Editing an antibody against a Cuscuta HMA domain

An arginine sits in a loop of the target, an HMA domain-containing protein from Cuscuta sect. Cleistogrammica, where both chains of the starting antibody Fv meet it. All structures and binding effects described here are computed predictions, not measurements.

Target sequence: MSNHEVCGMEMRINLDCPACCKKMDRILLRMKEIEKRKIDGKNNMVVVCGRFDYAEVAIKIRKKMRRRVEILDVQMFTAQPE

Starting antibody: VH: EVQLVQSGAEVKKPGESLKISCKGSGYRLPGYFVGWVRQMPGKGLEWMGVIFPGDSDIRYSPSFQGQVTISADKSISTAYLQWSSLKASDTAMYYCARVRIILDEDGISYVADVWGKGTTVTVSS VL: QSVLTQPPSASGTPGQRVTISCSGSSSNIGAGDVYWYQQLPGTAPKLFIYRNNERPSGVPDRFSGSKSGTSASLAISGLRSEDEADYYCAAGDSSTNGNVFGTGTKVTVL

Predicted structure:
């Protein structure tokens, strides 16, 4: 499999404390399918990007964080050589 | 005010193709999925599937996989439901709905919080 | 095919309490939240109960929901003639990776 679809996913999840933000960061860092991440604890927002099935990633995050996750946006695009 | 405007009633013969539409208005995308629900005459609600209007993913209920095509055009905020060859058993009311996908504890919820008024499809010999 | 089982009908006189059961499995109700929809005759369904027991804005407080194990219940207290409708439970189902509706209950006001 050469270059194929890259998934960007935006999620809402309660990150009401600094420890929750740190836990989220550790979880995402260990998920090899996630190539880029952005955690916005103030707005309860997490964005992830990589080569993954968005539902599987959302389920993993929900299970590891043990918190409700709402999928807000999913975008698929083909990665291009740069 | 959020609205889903569905295309008008259809009367068709078996074997004909059909594409019906569901246009969103009065809200800003993104972040919403569009679901399709069938209700046969005198029967209950049946989940058909869900799509994100940006063409990202289509999730069919198993009994509808391969039976219909769900599609979308994000540029005009419109989702579609399509048959290549209608059967008399396709006679039903078809609803579209705005769906929020929420993952809680051990489950996934598909919350249809805004509904279209439905499109009646009649397929008769 | 997964389906949530509801009684086909329920009835009461004005002012009475009516309850509607919704029976599922560990793959749906046992694993997640339950939602309820009201469908008035000739109209589209409307979300009536959010996340087992929460009411969206505009839904009267005489409607209440509950969940226990693999079952859920909708209660209508102080039954009124305008409550005559079909009621559907719904839940996500992990075995199909999709939504599943109940079989529906027609509520009649006598």
């Amino acid at each position: 499999m050469s270059n194929h679809e890259v998934c960007g996913m935006e999620m809402r999840i309660n990150l009401d404390c600094p420890a929750c933000c740190k836990k989220m960061d550790r979880i995402l860092l260990r998920m090899k399918e996630i190539e880029k991440r952005k955690i916005d604890g103030k707005n309860n927002m997490v964005v992830v990007c990589g080569r993954f099935d968005y539902a599987e990633v959302a389920i993993k995050i929900r299970k590891k964080m043990r918190r409700r996750v709402e999928i807000l946006d999913v975008q698929m695009f083909t990665a291009q050589p740069e | 005010e959020v609205q889903l405007v569905q295309s008008g009633a259809e009367v068709k013969k078996p074997g004909e193709s059909l594409k019906i539409s569901c246009k969103g208005s009065g809200y800003r995308l993104p972040g919403y999925f569009v679901g399709w629900v069938r209700q046969m005459p005198g029967k209950g609600l049946e989940w058909m599937g869900v799509i994100f209007p940006g063409d990202s993913d289509i999730r069919y209920s198993p009994s509808f996989q391969g039976q219909v095509t769900i599609s979308a055009d994000k540029s005009i905020s419109t989702a579609y439901l399509q048959w290549s060859s209608l059967k008399a058993s396709d006679t039903a009311m078809y609803y579209c709905a705005r769906v929020r996908i929420i993952l809680d504890e051990d489950g996934i919820s598909y919350v249809a919080d805004v509904w279209g008024k439905g499109t009646t499809v009649t397929v008769s010999s | 095919q997964s389906v949530l089982t509801q009684p086909p009908s329920a009835s009461g006189t004005p002012g009475q309490r009516v309850t509607i059961s919704c029976s599922g499995s560990s793959s749906n109700i046992g694993a997640g939240d339950v939602y309820w929809y009201q469908q008035l005759p000739g109209t589209a369904p409307k979300l009536f109960i959010y996340r087992n027991n929460e009411r969206p804005s505009g839904v009267p407080d005489r409607f209440s929901g509950s969940k226990s194990g693999t079952s859920a219940s909708l209660a209508i207290s102080g039954l009124r003639s305008e409550d005559e409708a079909d009621y559907y439970c719904a839940a996500g189902d992990s075995s199909t990776n999709g939504n599943v509706f109940g079989t529906g209950t027609k509520v009649t006001v006598l």

Numbering runs sequentially along each chain, making that arginine target Arg68. Beside it lie a target strand, Val69 to Met76, and a helical face bearing Tyr54, Ala58, Ile59 and Arg62. Each mutant is made from and compared with the running best, initially the starting antibody.

1. What happens when heavy-chain Pro30 goes to Phe and Leu103 to Met? Predicted affinity falls, and neither edit is kept. Pro30 in CDR-H1 has no steady contact, but Leu103 in CDR-H3 nestles against target Ala58, Ile59, Arg62, Val69 and Ile71. Methionine may fit this mostly hydrophobic patch less well, though the mutant has no reliable pose to inspect.

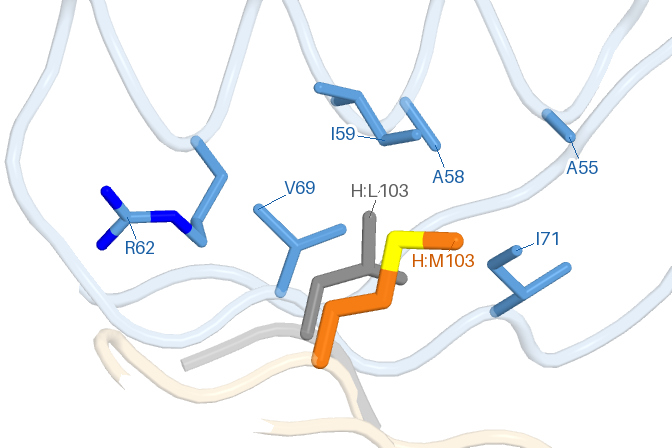
Heavy-chain Leu103 to Met, with the old side chain gray, the new one orange, and target residues including Ala58, Ile59 and Arg62 blue. Throughout, dashed lines are the polar contacts of just the one model drawn; only those that persist from model to model count as bonds in the text.

2. How do heavy-chain Phe33 to Gly and Ser56 to Arg fare? They are predicted to diminish binding and are dropped. Ser56 in CDR-H2 has no regular partner, whereas Phe33 in CDR-H1 rests against target Tyr54 and Ile71. Losing that ring is a plausible cause, but the new pose is uncertain.

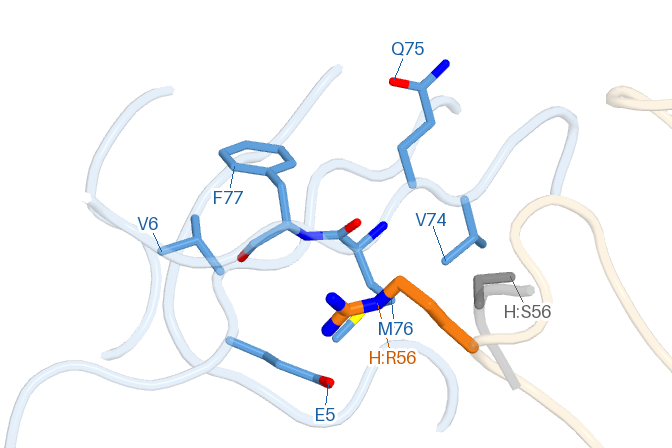
Heavy-chain Ser56 to Arg, overlaid on the earlier pose near target Glu5, Val74 and Met76.

3. What about heavy-chain Leu103 to Glu with light-chain Arg51 to Tyr? This mutant is predicted to bind far more weakly, so the running best stands. Arg51 in CDR-L2 originally lies against target Arg68 despite their shared charge. No dependable pose emerges, but putting a carboxylate into leucine's greasy surroundings is probably costly.

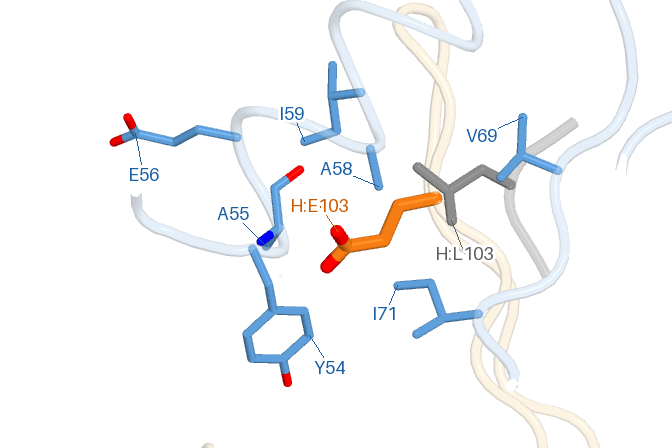
Heavy-chain Leu103 to Glu, overlaid on the earlier pose near target Ala58, Ile59 and Val69.

4. What comes of heavy-chain Arg28 to Ser and Val111 to Lys? Predicted affinity rises, and both edits carry forward. Neither old residue touches the target consistently. Now Ser28 in CDR-H1 grazes target Gln75, and Lys111 in CDR-H3 forms a salt bridge with target Glu70. That charge pair may help, although the edits are not tested separately.

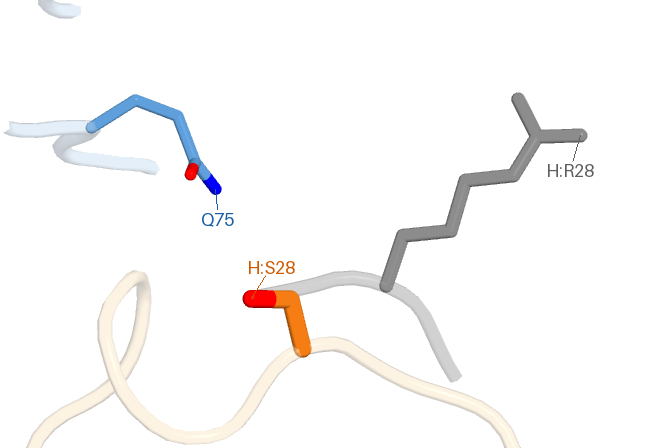
Heavy-chain Arg28 to Ser beside target Gln75, with the old binder overlaid on the new pose.

5. And heavy-chain Ile102 to Val with light-chain Gly98 to Ser? The pair is predicted to boost binding and joins the running best. Valine, smaller but similarly branched, keeps this CDR-H3 position against target Arg68 and Glu70. Light-chain position 98, in CDR-L3, has no lasting contact either way, so the contacts leave the gain unexplained.

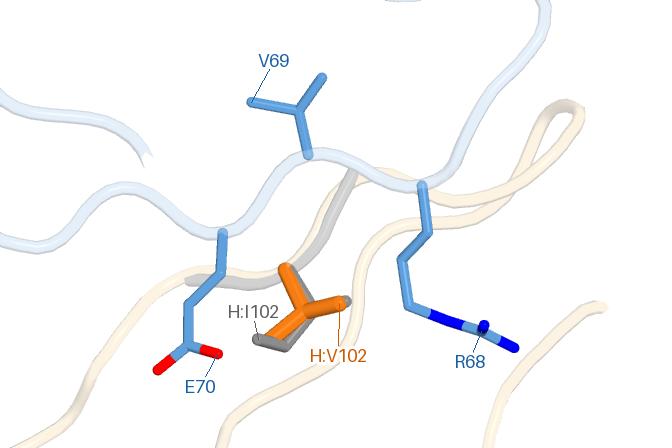
Heavy-chain Ile102 to Val beside target Arg68, Val69 and Glu70.

6. Where do heavy-chain Phe52 to Asn and Val102 to Thr lead? Predicted affinity falls sharply, and both are discarded. Phe52 in CDR-H2 covers target Tyr54 and Val74, which asparagine may be too short to do. Threonine adds polarity where valine meets target Arg68 and Glu70. Without a trustworthy pose, either explanation remains tentative.

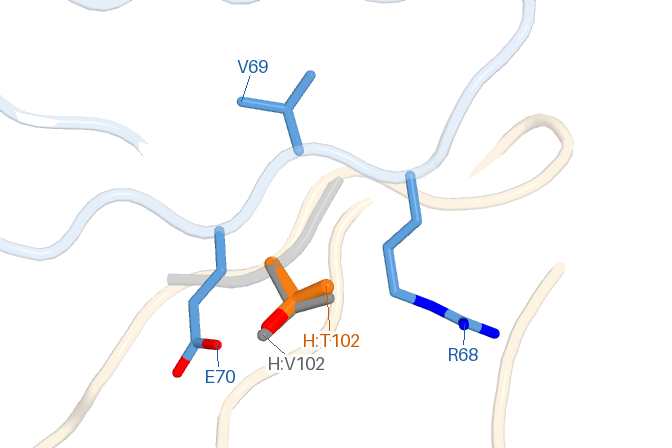
Heavy-chain Val102 to Thr beside target Arg68, Val69 and Glu70.

7. What follows from heavy-chain Gly31 to Asp and light-chain Arg51 to Val? They are predicted to destabilize the complex and are left behind. Gly31 in CDR-H1 shares a backbone hydrogen bond with target Val74, while aspartate only skims target Asp73 through Met76, perhaps repelled by Asp73. Light-chain Val51 still meets target Arg68. Elsewhere, heavy-chain Phe52 loses target Val74, and heavy-chain Asp57 loses its hydrogen bond to target Tyr54.

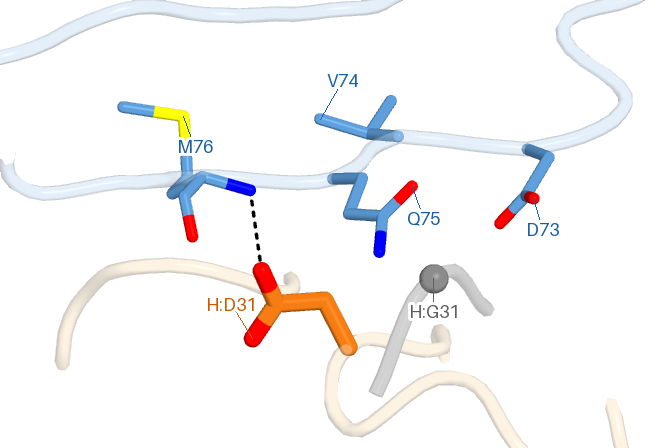
Heavy-chain Gly31 to Asp alongside target Asp73 through Met76.

8. How does the antibody take heavy-chain Arg100 to Ile and Leu103 to Asp? It is predicted to bind much more weakly, and neither edit stays. Arg100 in CDR-H3 lies along target Glu70 and Leu72, forming a salt bridge with Glu70. Isoleucine cannot make that bridge, and aspartate likely suits leucine's patch poorly. The mutant cannot be placed with confidence.

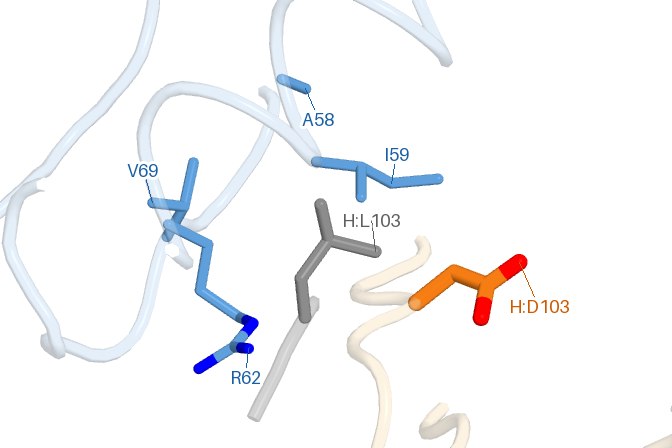
Heavy-chain Leu103 to Asp, overlaid on the earlier pose near target Ala58, Ile59, Arg62 and Val69.

9. What do heavy-chain Asp104 to Gly and Asp106 to Glu do? Predicted affinity is about the same, so the running best stays. In CDR-H3, position 104 trades packing against target Arg68 for a backbone hydrogen bond to target Arg62, while position 106 remains without a steady partner. Light-chain Asp33 gains packing against target Arg68, so the changes may cancel.

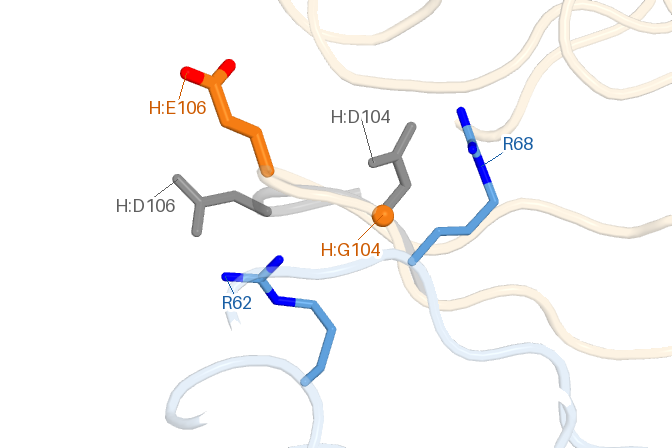
Heavy-chain Asp104 to Gly and Asp106 to Glu, with target Arg62 and Arg68.

10. What if heavy-chain Phe52 goes to Arg and light-chain Arg51 to Gln? Predicted binding holds roughly level, and the edits are not adopted. Heavy-chain Arg52 still covers target Tyr54 and Val74, suggesting that a long side chain can replace the ring. Light-chain Gln51 meets target Arg68 without the like charge. Heavy-chain Asp104 gains a backbone hydrogen bond to target Arg62, but heavy-chain Gly31 loses its bond to target Val74.

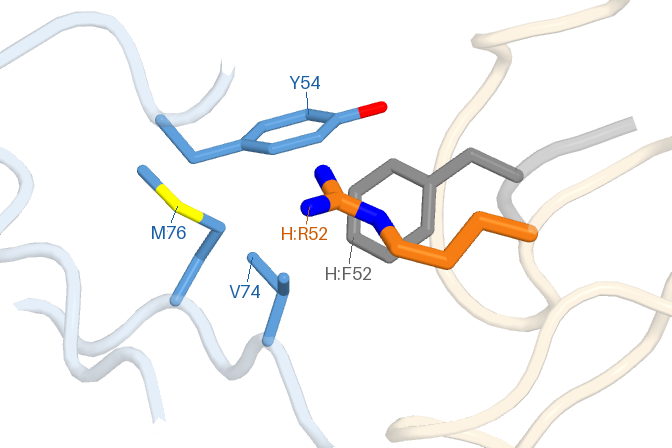
Heavy-chain Phe52 to Arg beside target Tyr54, Val74 and Met76.

11. How about heavy-chain Ser28 to Thr and Asp104 to Leu? They are predicted to stabilize the complex, giving a new running best. Threonine brushes target Gln75 as serine does, and leucine takes over aspartate's place against target Arg68. Leucine may better suit the arginine's hydrocarbon stem, but the unchanged partners offer no clear explanation.

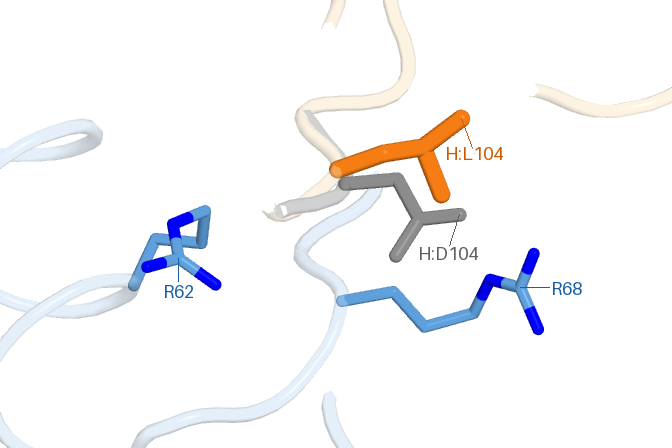
Heavy-chain Asp104 to Leu with target Arg62 and Arg68.

12. What results from heavy-chain Gly31 to Ser and light-chain Asp33 to Glu? The mutant is predicted to bind more tightly and becomes the running best. Serine preserves the backbone bond with target Val74 and adds a hydrogen bond to target Asp73. In CDR-L1, the longer glutamate retains the salt bridge with target Arg68 and also leans against it. Either addition could contribute.

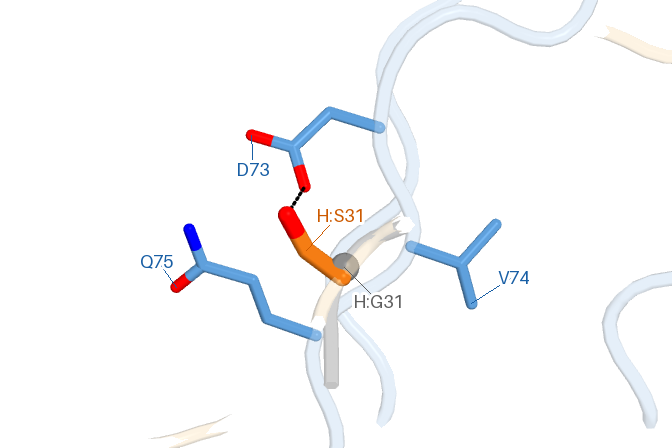
Heavy-chain Gly31 to Ser beside target Asp73, Val74 and Gln75.

13. What is the effect of heavy-chain Arg100 to Leu and Leu103 to Arg? Predicted affinity falls steeply, and both are set aside. Replacing Arg100 removes a positive charge near target Arg12 but may disturb packing against target Glu70 and Leu72. At heavy-chain position 103, arginine would bring positive charge beside target Arg62. No convincing pose is available to check either idea.

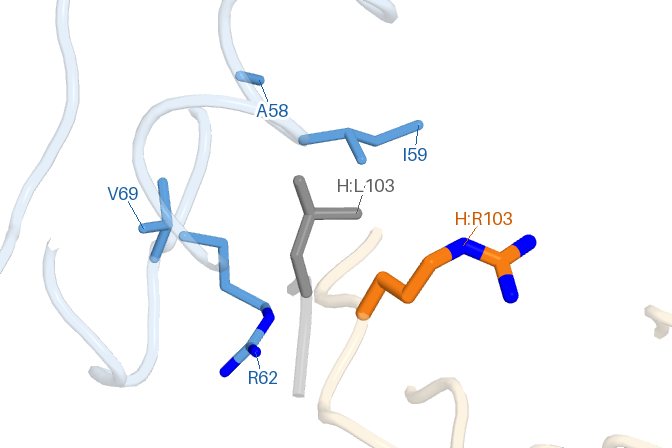
Heavy-chain Leu103 to Arg, overlaid on the earlier pose near target Ala58, Ile59, Arg62 and Val69.

14. How do heavy-chain Tyr32 to Phe and Phe33 to Ile turn out? They are predicted to diminish binding greatly and are not retained. Position 32 has no stable contact before or after. Phe33 presses against target Tyr54, whereas isoleucine merely grazes target Ile71 and Val74. The pose shifts, heavy-chain Ser31 loses its hydrogen bonds, and heavy-chain Phe52 leaves target Val74. The ring at position 33 may therefore help seat its neighbours.

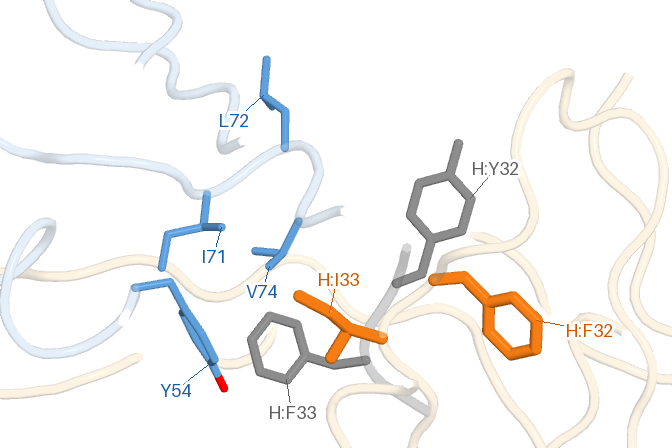
Heavy-chain Tyr32 to Phe and Phe33 to Ile, with target Tyr54, Ile71, Leu72 and Val74.

15. What happens with heavy-chain Arg100 to Ser and Leu104 to Gly? They are predicted to destabilize the complex severely and are dropped. Serine touches and hydrogen-bonds to target Glu70 but lacks arginine's contact with target Leu72. Glycine gives up target Arg68 and scarcely reaches target Arg62. Heavy-chain Phe33 gains target Ile71, yet heavy-chain Ser31 loses its hydrogen bonds and heavy-chain Phe52 loses target Tyr54. Trimming both side chains seems to unsettle the wider interface.

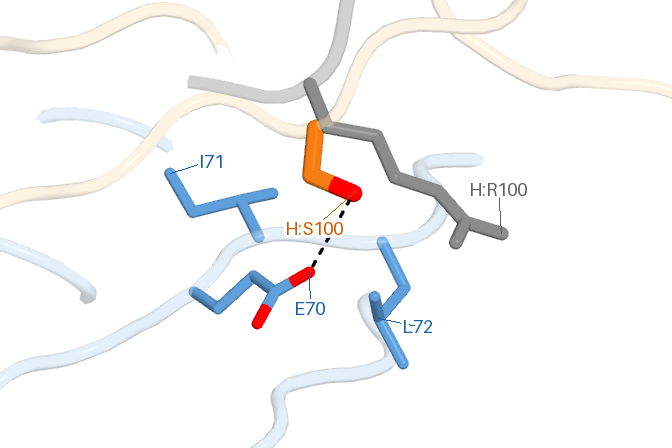
Heavy-chain Arg100 to Ser beside target Glu70, Ile71 and Leu72.

The overall best is mutant 12, which has a confidently modelled interface and is predicted to bind far more tightly than the start. Its edits leave heavy-chain Thr28, Ser31, Val102, Leu104 and Lys111, and light-chain Glu33 and Ser98.

Final antibody: VH: EVQLVQSGAEVKKPGESLKISCKGSGYTLPSYFVGWVRQMPGKGLEWMGVIFPGDSDIRYSPSFQGQVTISADKSISTAYLQWSSLKASDTAMYYCARVRIVLLEDGISYKADVWGKGTTVTVSS VL: QSVLTQPPSASGTPGQRVTISCSGSSSNIGAGEVYWYQQLPGTAPKLFIYRNNERPSGVPDRFSGSKSGTSASLAISGLRSEDEADYYCAAGDSSTNSNVFGTGTKVTVL

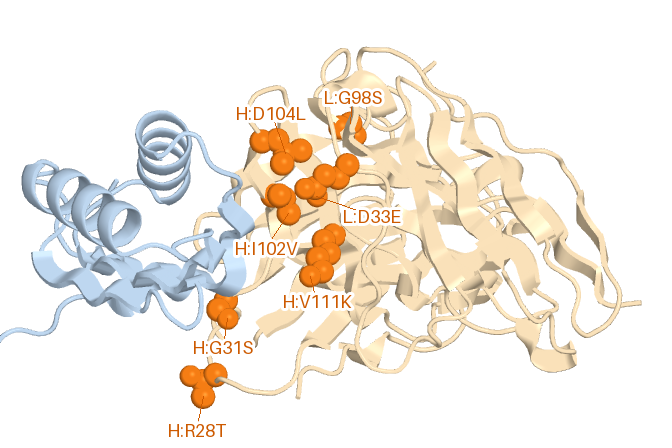
The final complex, with the target pale blue, the binder pale orange, and side chains that differ from the start as orange spheres.

What does this target want from a binder? Since the edits come in pairs, individual preferences are inferences. The predictions favor backbone hydrogen bonds along the target strand, from heavy-chain positions 103, 101 and 31 to target Val69, Ile71 and Val74, respectively. In the heavy chain, they favor leucine at 103 against the target helix, an aromatic ring at 33 and a large side chain at 52 by target Tyr54, and a small hydrogen-bond donor at 31 by target Asp73. Long, positive heavy-chain residues at 100 and 111 suit target Glu70. Target Arg68 is best met by aliphatic side chains at heavy-chain 102 and 104 and an acid at light-chain 33.

The predictions argue against replacing heavy-chain Leu103, especially with a charged residue, placing an acid at heavy-chain 31, or shrinking heavy-chain Phe33, Phe52 or Arg100.